# Shaping a minibinder against a DUF4298 protein

The target is a DUF4298 domain-containing protein from the bacterial family Weeksellaceae, and the sequence used here may be just one domain of it. The binding site spans two helices and the loop between them, with a mix of hydrophobic, polar and charged side chains.

Target sequence: MERQNKYRKFQLQQKNIEDLERQSIRFKRVYSEYENMSDDLWKLENSEGEAVPDDFLEAMILQTSYLEDEIKDWLLQYNASQNEMQP

The starting binder, 65 residues folded into two helices: SEEEKEELEKARSILKIYLKKFESQLSQLEKRGDPGDKKQIEFLKILIELAEKYIEEIEEELAEL

Backbone model:
Amino acid sequence: MERQNKYRKFQLQQKNIEDLERQSIRFKRVYSEYENMSDDLWKLENSEGEAVPDDFLEAMILQTSYLEDEIKDWLLQYNASQNEMQP
Amino acid sequence: SEEEKEELEKARSILKIYLKKFESQLSQLEKRGDPGDKKQIEFLKILIELAEKYIEEIEEELAEL
């Protein structure tokens, strides 16, 4: 009941996400789509009935996982750039 | 039964909401023409096709009730 949205996996990196959203219109769009899909999956998981067929839900999970992987790649590159000390 | 009808109508309504959402997203991505969106477009087309398939099946079942 009080479960956090398990499909939203970047809660501890929100500052970096906000930085990336300011730097890249593509990242902002990709992250927005990820948020929308994650919220939709959470709603469907918490509905009282099975409102959508299983393979439709699985397809949504696959798309969300693809978006998640792209966001992970962006964050990995961003974190690496933050650690570089270049005069 | 009336419960079955209500469940089917609820499922149809939810699928139609997602169908419209995904059609809008697909239209936006196709207009932008970014090659980086190719995989996302493929996923959206699959989701749209599944939604249309299940909506049609639900409408057929409702016609029998």

All structures and binding outcomes here are computed predictions, not measurements. Each design adds mutations to the parent sequence, meaning the best sequence so far, and is compared with it. Mutations are always in the binder.

## The polar edge near the binder's turn

The first design puts alanine in place of Leu29 and lysine in place of Gln40, and the pair is predicted to be helpful. Leu29 only grazes the target's Glu33, and alanine makes no lasting contact. Gln40 hydrogen bonds to that same glutamate, whereas lysine rests against it and forms a salt bridge. Pairing opposite charges is a plausible source of the gain, though the two mutations are not tested separately. Both enter the parent sequence.

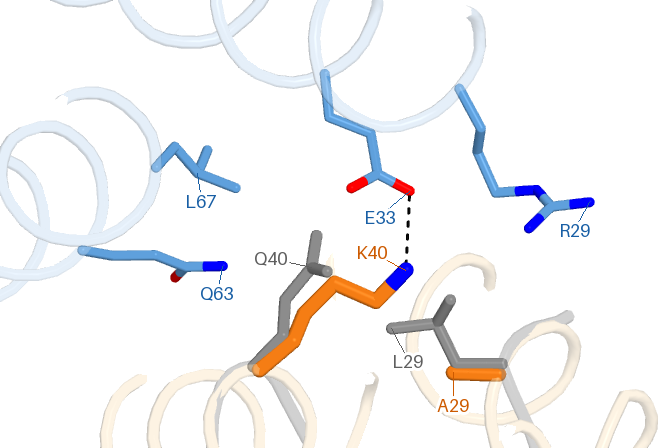
Lysine in place of Gln40 and alanine in place of Leu29, with old side chains in gray, new ones in orange, and the target's Arg29, Glu33, Gln63 and Leu67 in blue. In every panel, a dashed line is a polar contact in that particular model; some don't hold up in repeat predictions, and the text doesn't count them.

## The hydrophobic patch and its margins

Leucine in place of Tyr18, with methionine in place of Leu47, is predicted to be harmful. Tyr18 spreads across the target's Asp40, Leu44, Phe56 and Met60, while the smaller leucine reaches only Phe56. Methionine keeps the contacts Leu47 has with the target's Phe56, Ala59 and Met60. Nearby, the binder's Phe22 loses the target's Met37 and Met60, so thinner packing around the missing ring may be the problem.

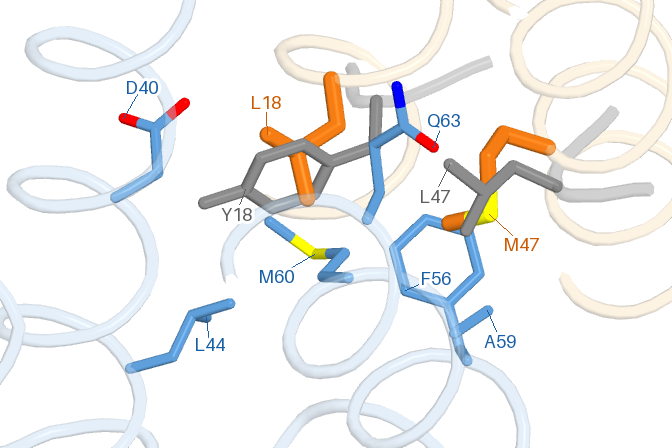
Leucine in place of Tyr18 and methionine in place of Leu47, beside the target's Asp40, Leu44, Phe56, Ala59 and Met60.

Arginine in place of Lys10 and methionine in place of Leu44 are predicted to be harmless, leaving the design about level with the parent sequence. Lys10 lies against the target's Glu50, and arginine finds no stable partner. At binder position 44, either side chain just brushes the target's Gln63. The lysine's contact therefore looks dispensable. Neither mutation is kept.

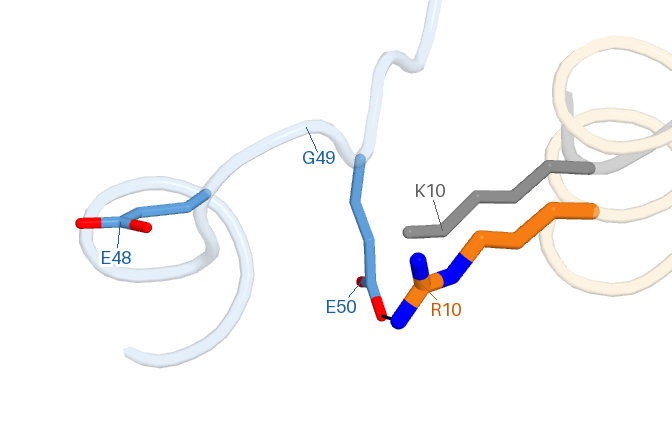
Arginine in place of Lys10, near the target's Glu48, Gly49 and Glu50.

Putting tyrosine in place of Lys10 and arginine in place of Phe22 is predicted to be damaging. Position 10 shifts its contact from the target's Glu50 to Ala51. Phe22 sits against the target's Met37, Phe56 and Met60; arginine keeps only Met37 and adds a salt bridge to Asp40. That charge pair may be poor compensation for taking an aromatic ring off a greasy surface.

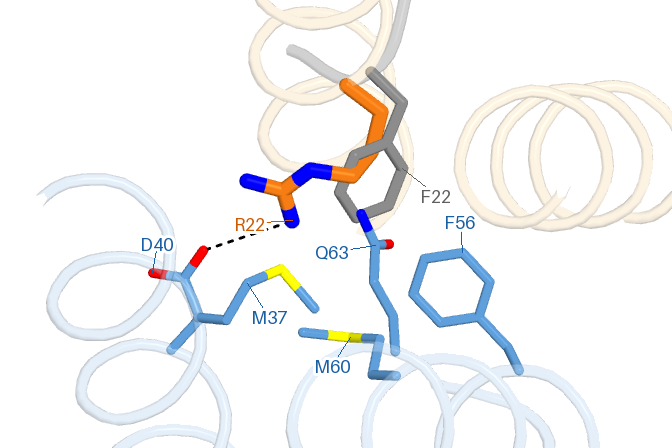
Arginine in place of Phe22, with the target's Met37, Asp40, Phe56 and Met60.

On the binder's second helix, phenylalanine in place of Leu50 plus valine in place of Ala51 is predicted to be very harmful. Leu50 nestles against the target's Asp55 and Phe56, but phenylalanine only skims Asp55. Valine touches the target's Phe56, as alanine does. Contacts with the target's Met37, Val52 and Tyr66 disappear elsewhere, suggesting that the added bulk shifts how the whole binder sits.

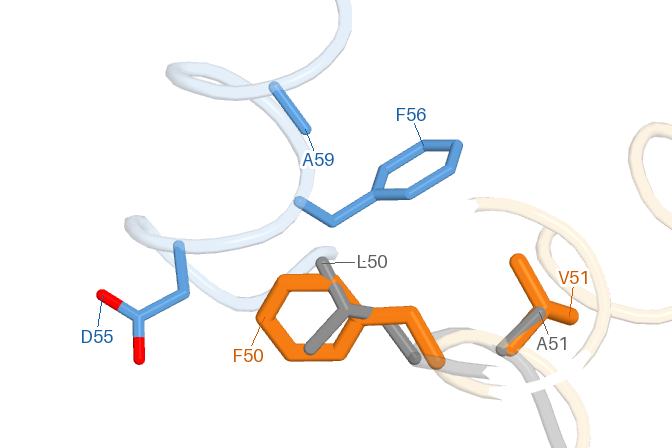
Phenylalanine in place of Leu50 and valine in place of Ala51, next to the target's Asp55, Phe56 and Ala59.

The next design has phenylalanine in place of Tyr18 and alanine in place of Arg32, a combination predicted to be harmful. Phenylalanine retains all of the tyrosine's packing partners and adds the target's Val52. Alanine gives up most of the contact with the target's Arg29, but also removes a close approach of like charges. Elsewhere, the binder's Asp37 forms a salt bridge with that arginine, its Lys40 brings another positive charge near it, and its Phe22 loses the target's Met60. These mixed changes offer no clear explanation.

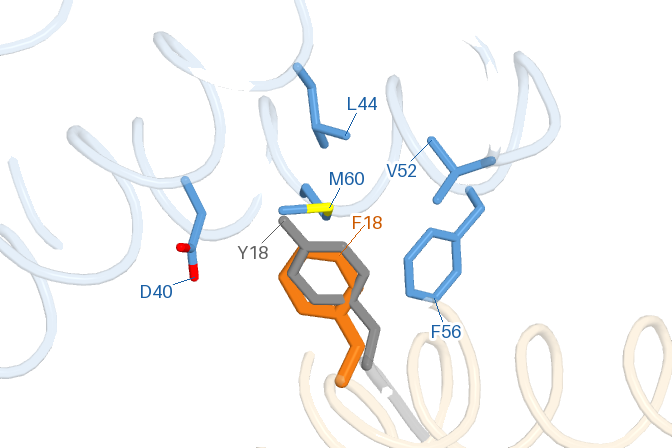
Phenylalanine in place of Tyr18, among the target's Asp40, Leu44, Val52, Phe56 and Met60.

## The target's arginines

Tyrosine in place of Arg32 together with tryptophan in place of Asp37 is predicted to be severely damaging. Tyrosine still leans on the target's Arg29. Asp37, however, forms a salt bridge with the target's Arg26, and tryptophan makes only glancing contacts there. The backbone hydrogen bond from the binder's Gly36 to that arginine also goes, as do distant contacts with the target's Val52 and Pro53. A small acidic side chain probably suits this positive spot much better than a large neutral one.

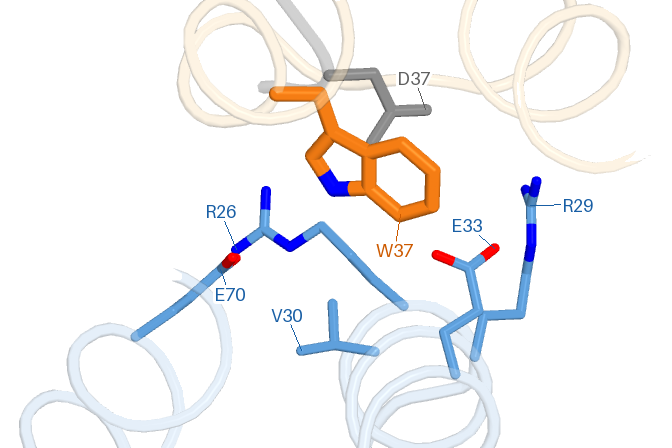
Tryptophan in place of Asp37, near the target's Arg26, Arg29, Val30, Glu33 and Glu70.

## Across the target's helices and connecting loop

With leucine in place of Phe22 and tyrosine in place of Leu44, the change is predicted to be very harmful. Leucine holds on to the target's Phe56 but misses Met37 and Met60. Tyrosine stays on the fringe, faintly touching the target's Glu33 and Gln63. Since methionine is tolerated at binder position 44, the lost ring at 22 is the likelier cause, although tyrosine's bulk could contribute.

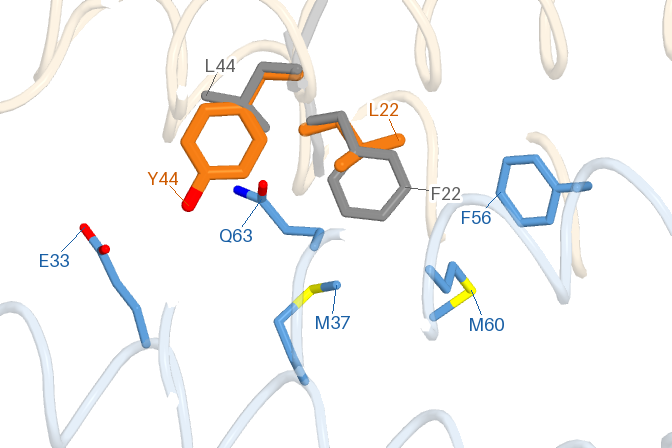
Leucine in place of Phe22 and tyrosine in place of Leu44, with the target's Glu33, Met37, Phe56, Met60 and Gln63.

Tyrosine in place of Lys10 returns, now with glutamate in place of Lys39, and this is predicted to be damaging. The tyrosine again trades the target's Glu50 for Ala51, while glutamate lies against the target's Tyr66 just as lysine does. The contacts explain little here. One possibility is that removing two positive charges and adding a negative one is unfavorable against a site rich in acidic residues.

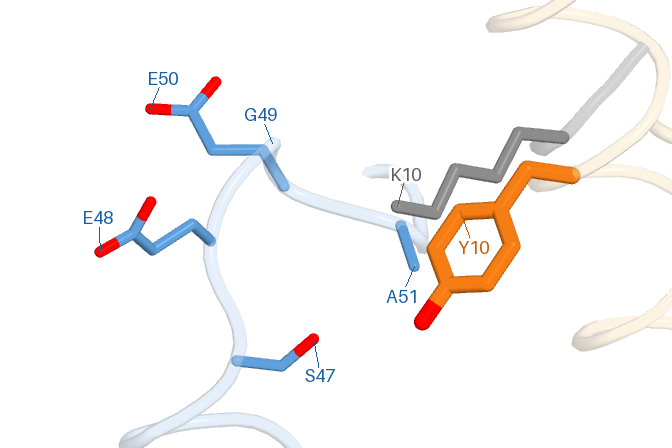
Tyrosine in place of Lys10, alongside the target's Glu48, Gly49, Glu50 and Ala51.

Lysine in place of Ile14 and glutamine in place of Leu15 are predicted to be harmful together. Lysine turns a packing contact with the target's Glu50 into a salt bridge. Leu15 covers the target's Val52, Pro53 and Phe56, which glutamine hardly reaches, and the binder's Phe22 slips off the target's Met60. Presenting a polar amide to these nonpolar residues may cost more than the salt bridge returns.

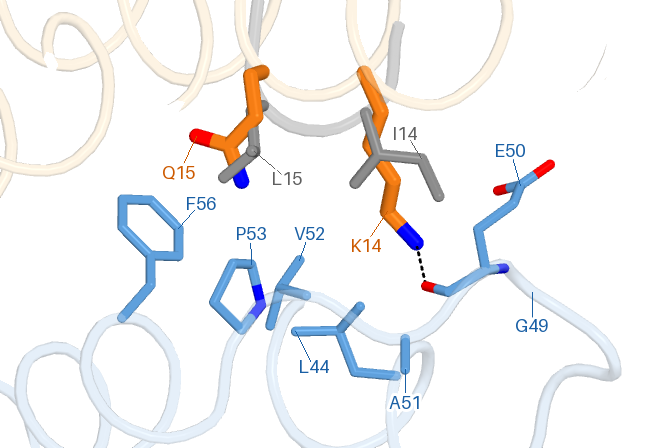
Lysine in place of Ile14 and glutamine in place of Leu15, by the target's Glu50, Val52, Pro53 and Phe56.

Methionine in place of Tyr18, paired with leucine in place of Tyr54, is predicted to be highly damaging. Methionine keeps the target's Asp40, Phe56 and Met60 but not its Leu44. Tyr54 rests on the target's Pro53 and Asp55 and hydrogen bonds to the latter; leucine touches Pro53 and Phe56 and cannot make that bond. The binder's Leu47 also loses the target's Phe56. Both the missing rings and the missing hydrogen bond could matter.

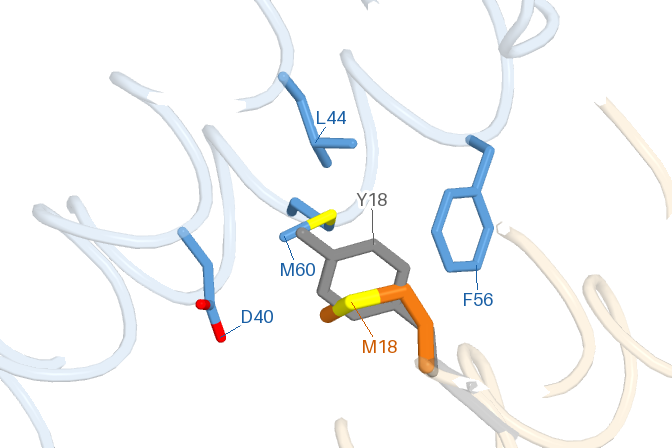
Methionine in place of Tyr18, facing the target's Asp40, Leu44, Phe56 and Met60.

Introducing alanine in place of Leu50 and phenylalanine in place of Ala51 is predicted to be very harmful. The binder cannot be placed reliably on the target, so there are no new contacts to read. In the parent sequence both positions touch the target's Phe56, and Leu50 also meets its Asp55. Shrinking one side chain may leave a gap, while enlarging the other may crowd the target's ring.

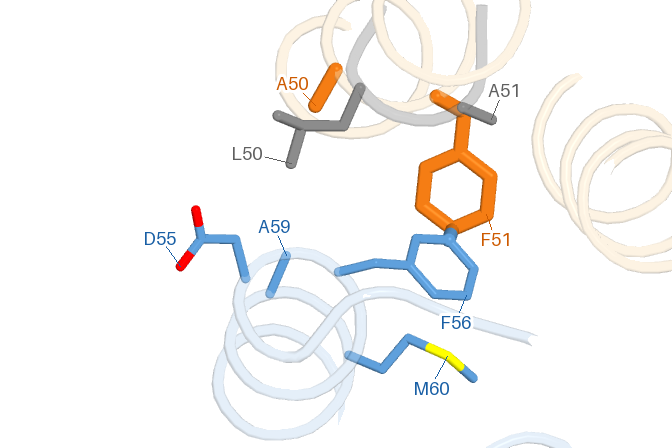
Alanine in place of Leu50 and phenylalanine in place of Ala51, with the target's Asp55, Phe56, Ala59 and Met60.

Histidine in place of Tyr18 plus leucine in place of Phe22 is predicted to be severely damaging. Histidine retains the target's Asp40 and Phe56, and leucine only Phe56. Neither position now reaches the target's Met37, Leu44 or Met60. The two original rings appear to cover this hydrophobic surface jointly, and smaller replacements leave much of it unmatched.

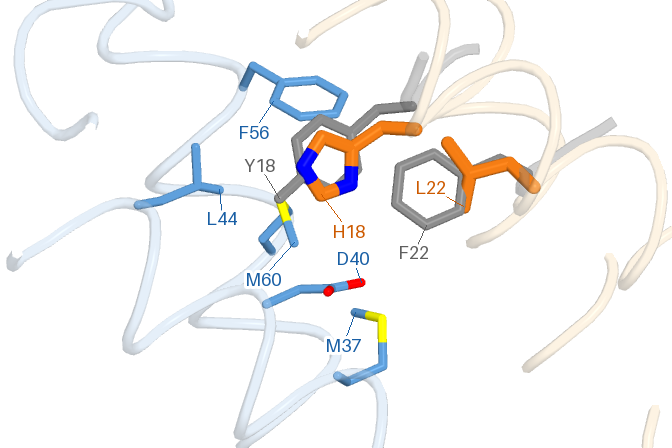
Histidine in place of Tyr18 and leucine in place of Phe22, beside the target's Met37, Asp40, Leu44, Phe56 and Met60.

When histidine in place of Tyr18 comes instead with asparagine in place of Leu47, the pair is predicted to be harmful. Histidine again touches only the target's Asp40 and Phe56. Asparagine exchanges packing against the target's Phe56, Ala59 and Met60 for a hydrogen bond to Gln63, and the binder's Phe22 loses the target's Met37. Once more, a new polar contact seems not to repay lost hydrophobic contact.

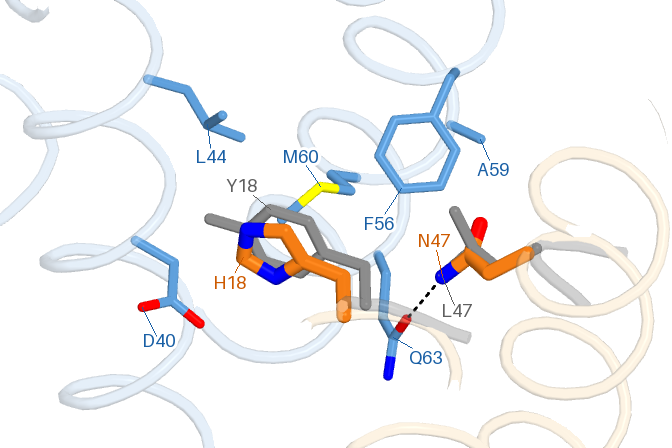
Histidine in place of Tyr18 and asparagine in place of Leu47, with the target's Asp40, Phe56, Ala59, Met60 and Gln63.

Arginine in place of Ile14 and histidine in place of Leu50 are predicted to be very damaging. In the parent sequence, Ile14 touches the target's Glu50, and Leu50 the target's Asp55 and Phe56. The mutant yields no trustworthy bound structure, so the cause is uncertain. It shares the loss of Leu50 with other designs that fare very badly, which hints at that position.

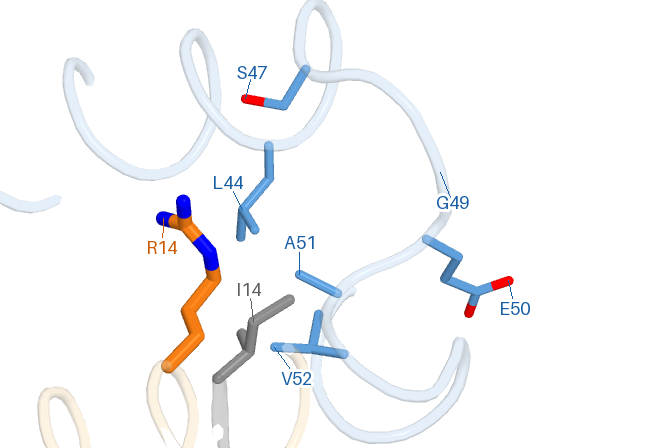
Arginine in place of Ile14, near the target's Gly49, Glu50, Ala51 and Val52.

Glutamine in place of Ile14, with valine in place of Phe43, is predicted to be advantageous. Glutamine stays against the target's Glu50 and adds a hydrogen bond to its backbone, a natural fit because loops often leave backbone groups free. Valine touches the target's Leu62, Gln63 and Tyr66, just as the larger phenylalanine does. Elsewhere, the binder's Lys21 gains a hydrogen bond to the target's Asn36, while Leu15 lets go of the target's Val52 and Pro53, and Tyr18 of the target's Leu44. The binder's Asp37 and Lys40 also each approach a like charge. The new hydrogen bonds or an easier fit for valine may outweigh these costs, but neither mutation can take sole credit. Both are kept.

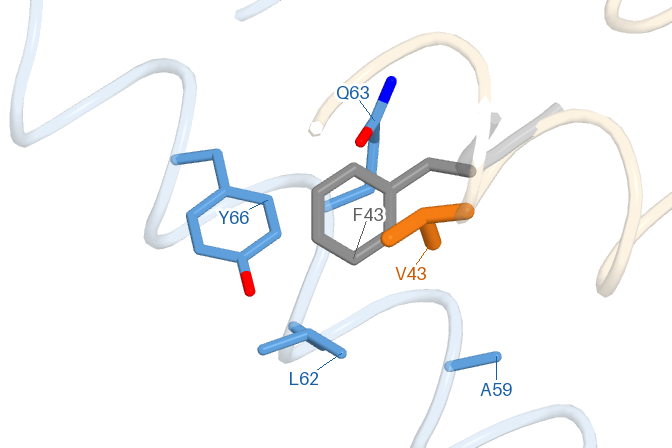
Valine in place of Phe43, next to the target's Ala59, Leu62, Gln63 and Tyr66.

## The interface as a whole

The best design overall: SEEEKEELEKARSQLKIYLKKFESQLSQAEKRGDPGDKKKIEVLKILIELAEKYIEEIEEELAEL

It carries glutamine at 14, alanine at 29, lysine at 40 and valine at 43. It is predicted to be far better than the starting binder, and its interface is modelled with confidence. In this complex, the salt bridge from the binder's Lys40 goes to the target's Glu70 instead of Glu33, and the lysine lies along the target's Gln63, Tyr66 and Leu67.

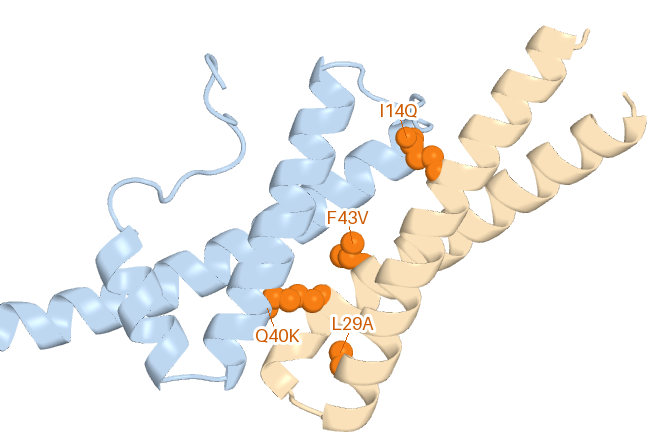
The whole final complex, with the target in pale blue, the binder in pale orange, and side chains that differ from the start as orange spheres.

The predictions favor a binder that covers the target's Phe56 and the nearby Met37, Ala59 and Met60 with well-fitted hydrophobic side chains. That means tyrosine at binder position 18, phenylalanine at 22, leucines at 15, 47 and 50, and probably a small residue at 51. Valine is enough at 43. Because the mutations come in pairs, each individual preference is an inference.

Around that core, the predictions favor matched polar partners: glutamine at 14 for the target's loop backbone, lysine at 21 for its Asn36 and Asp40, aspartates at 34 and 37 for its Arg26, lysine at 40 for a nearby glutamate, and tyrosine at 54 for its Asp55. They argue against shrinking the rings at 18 and 22, reshaping positions 50 and 51, putting a bulky neutral residue at 37, or giving up central hydrophobic packing to gain a salt bridge or hydrogen bond.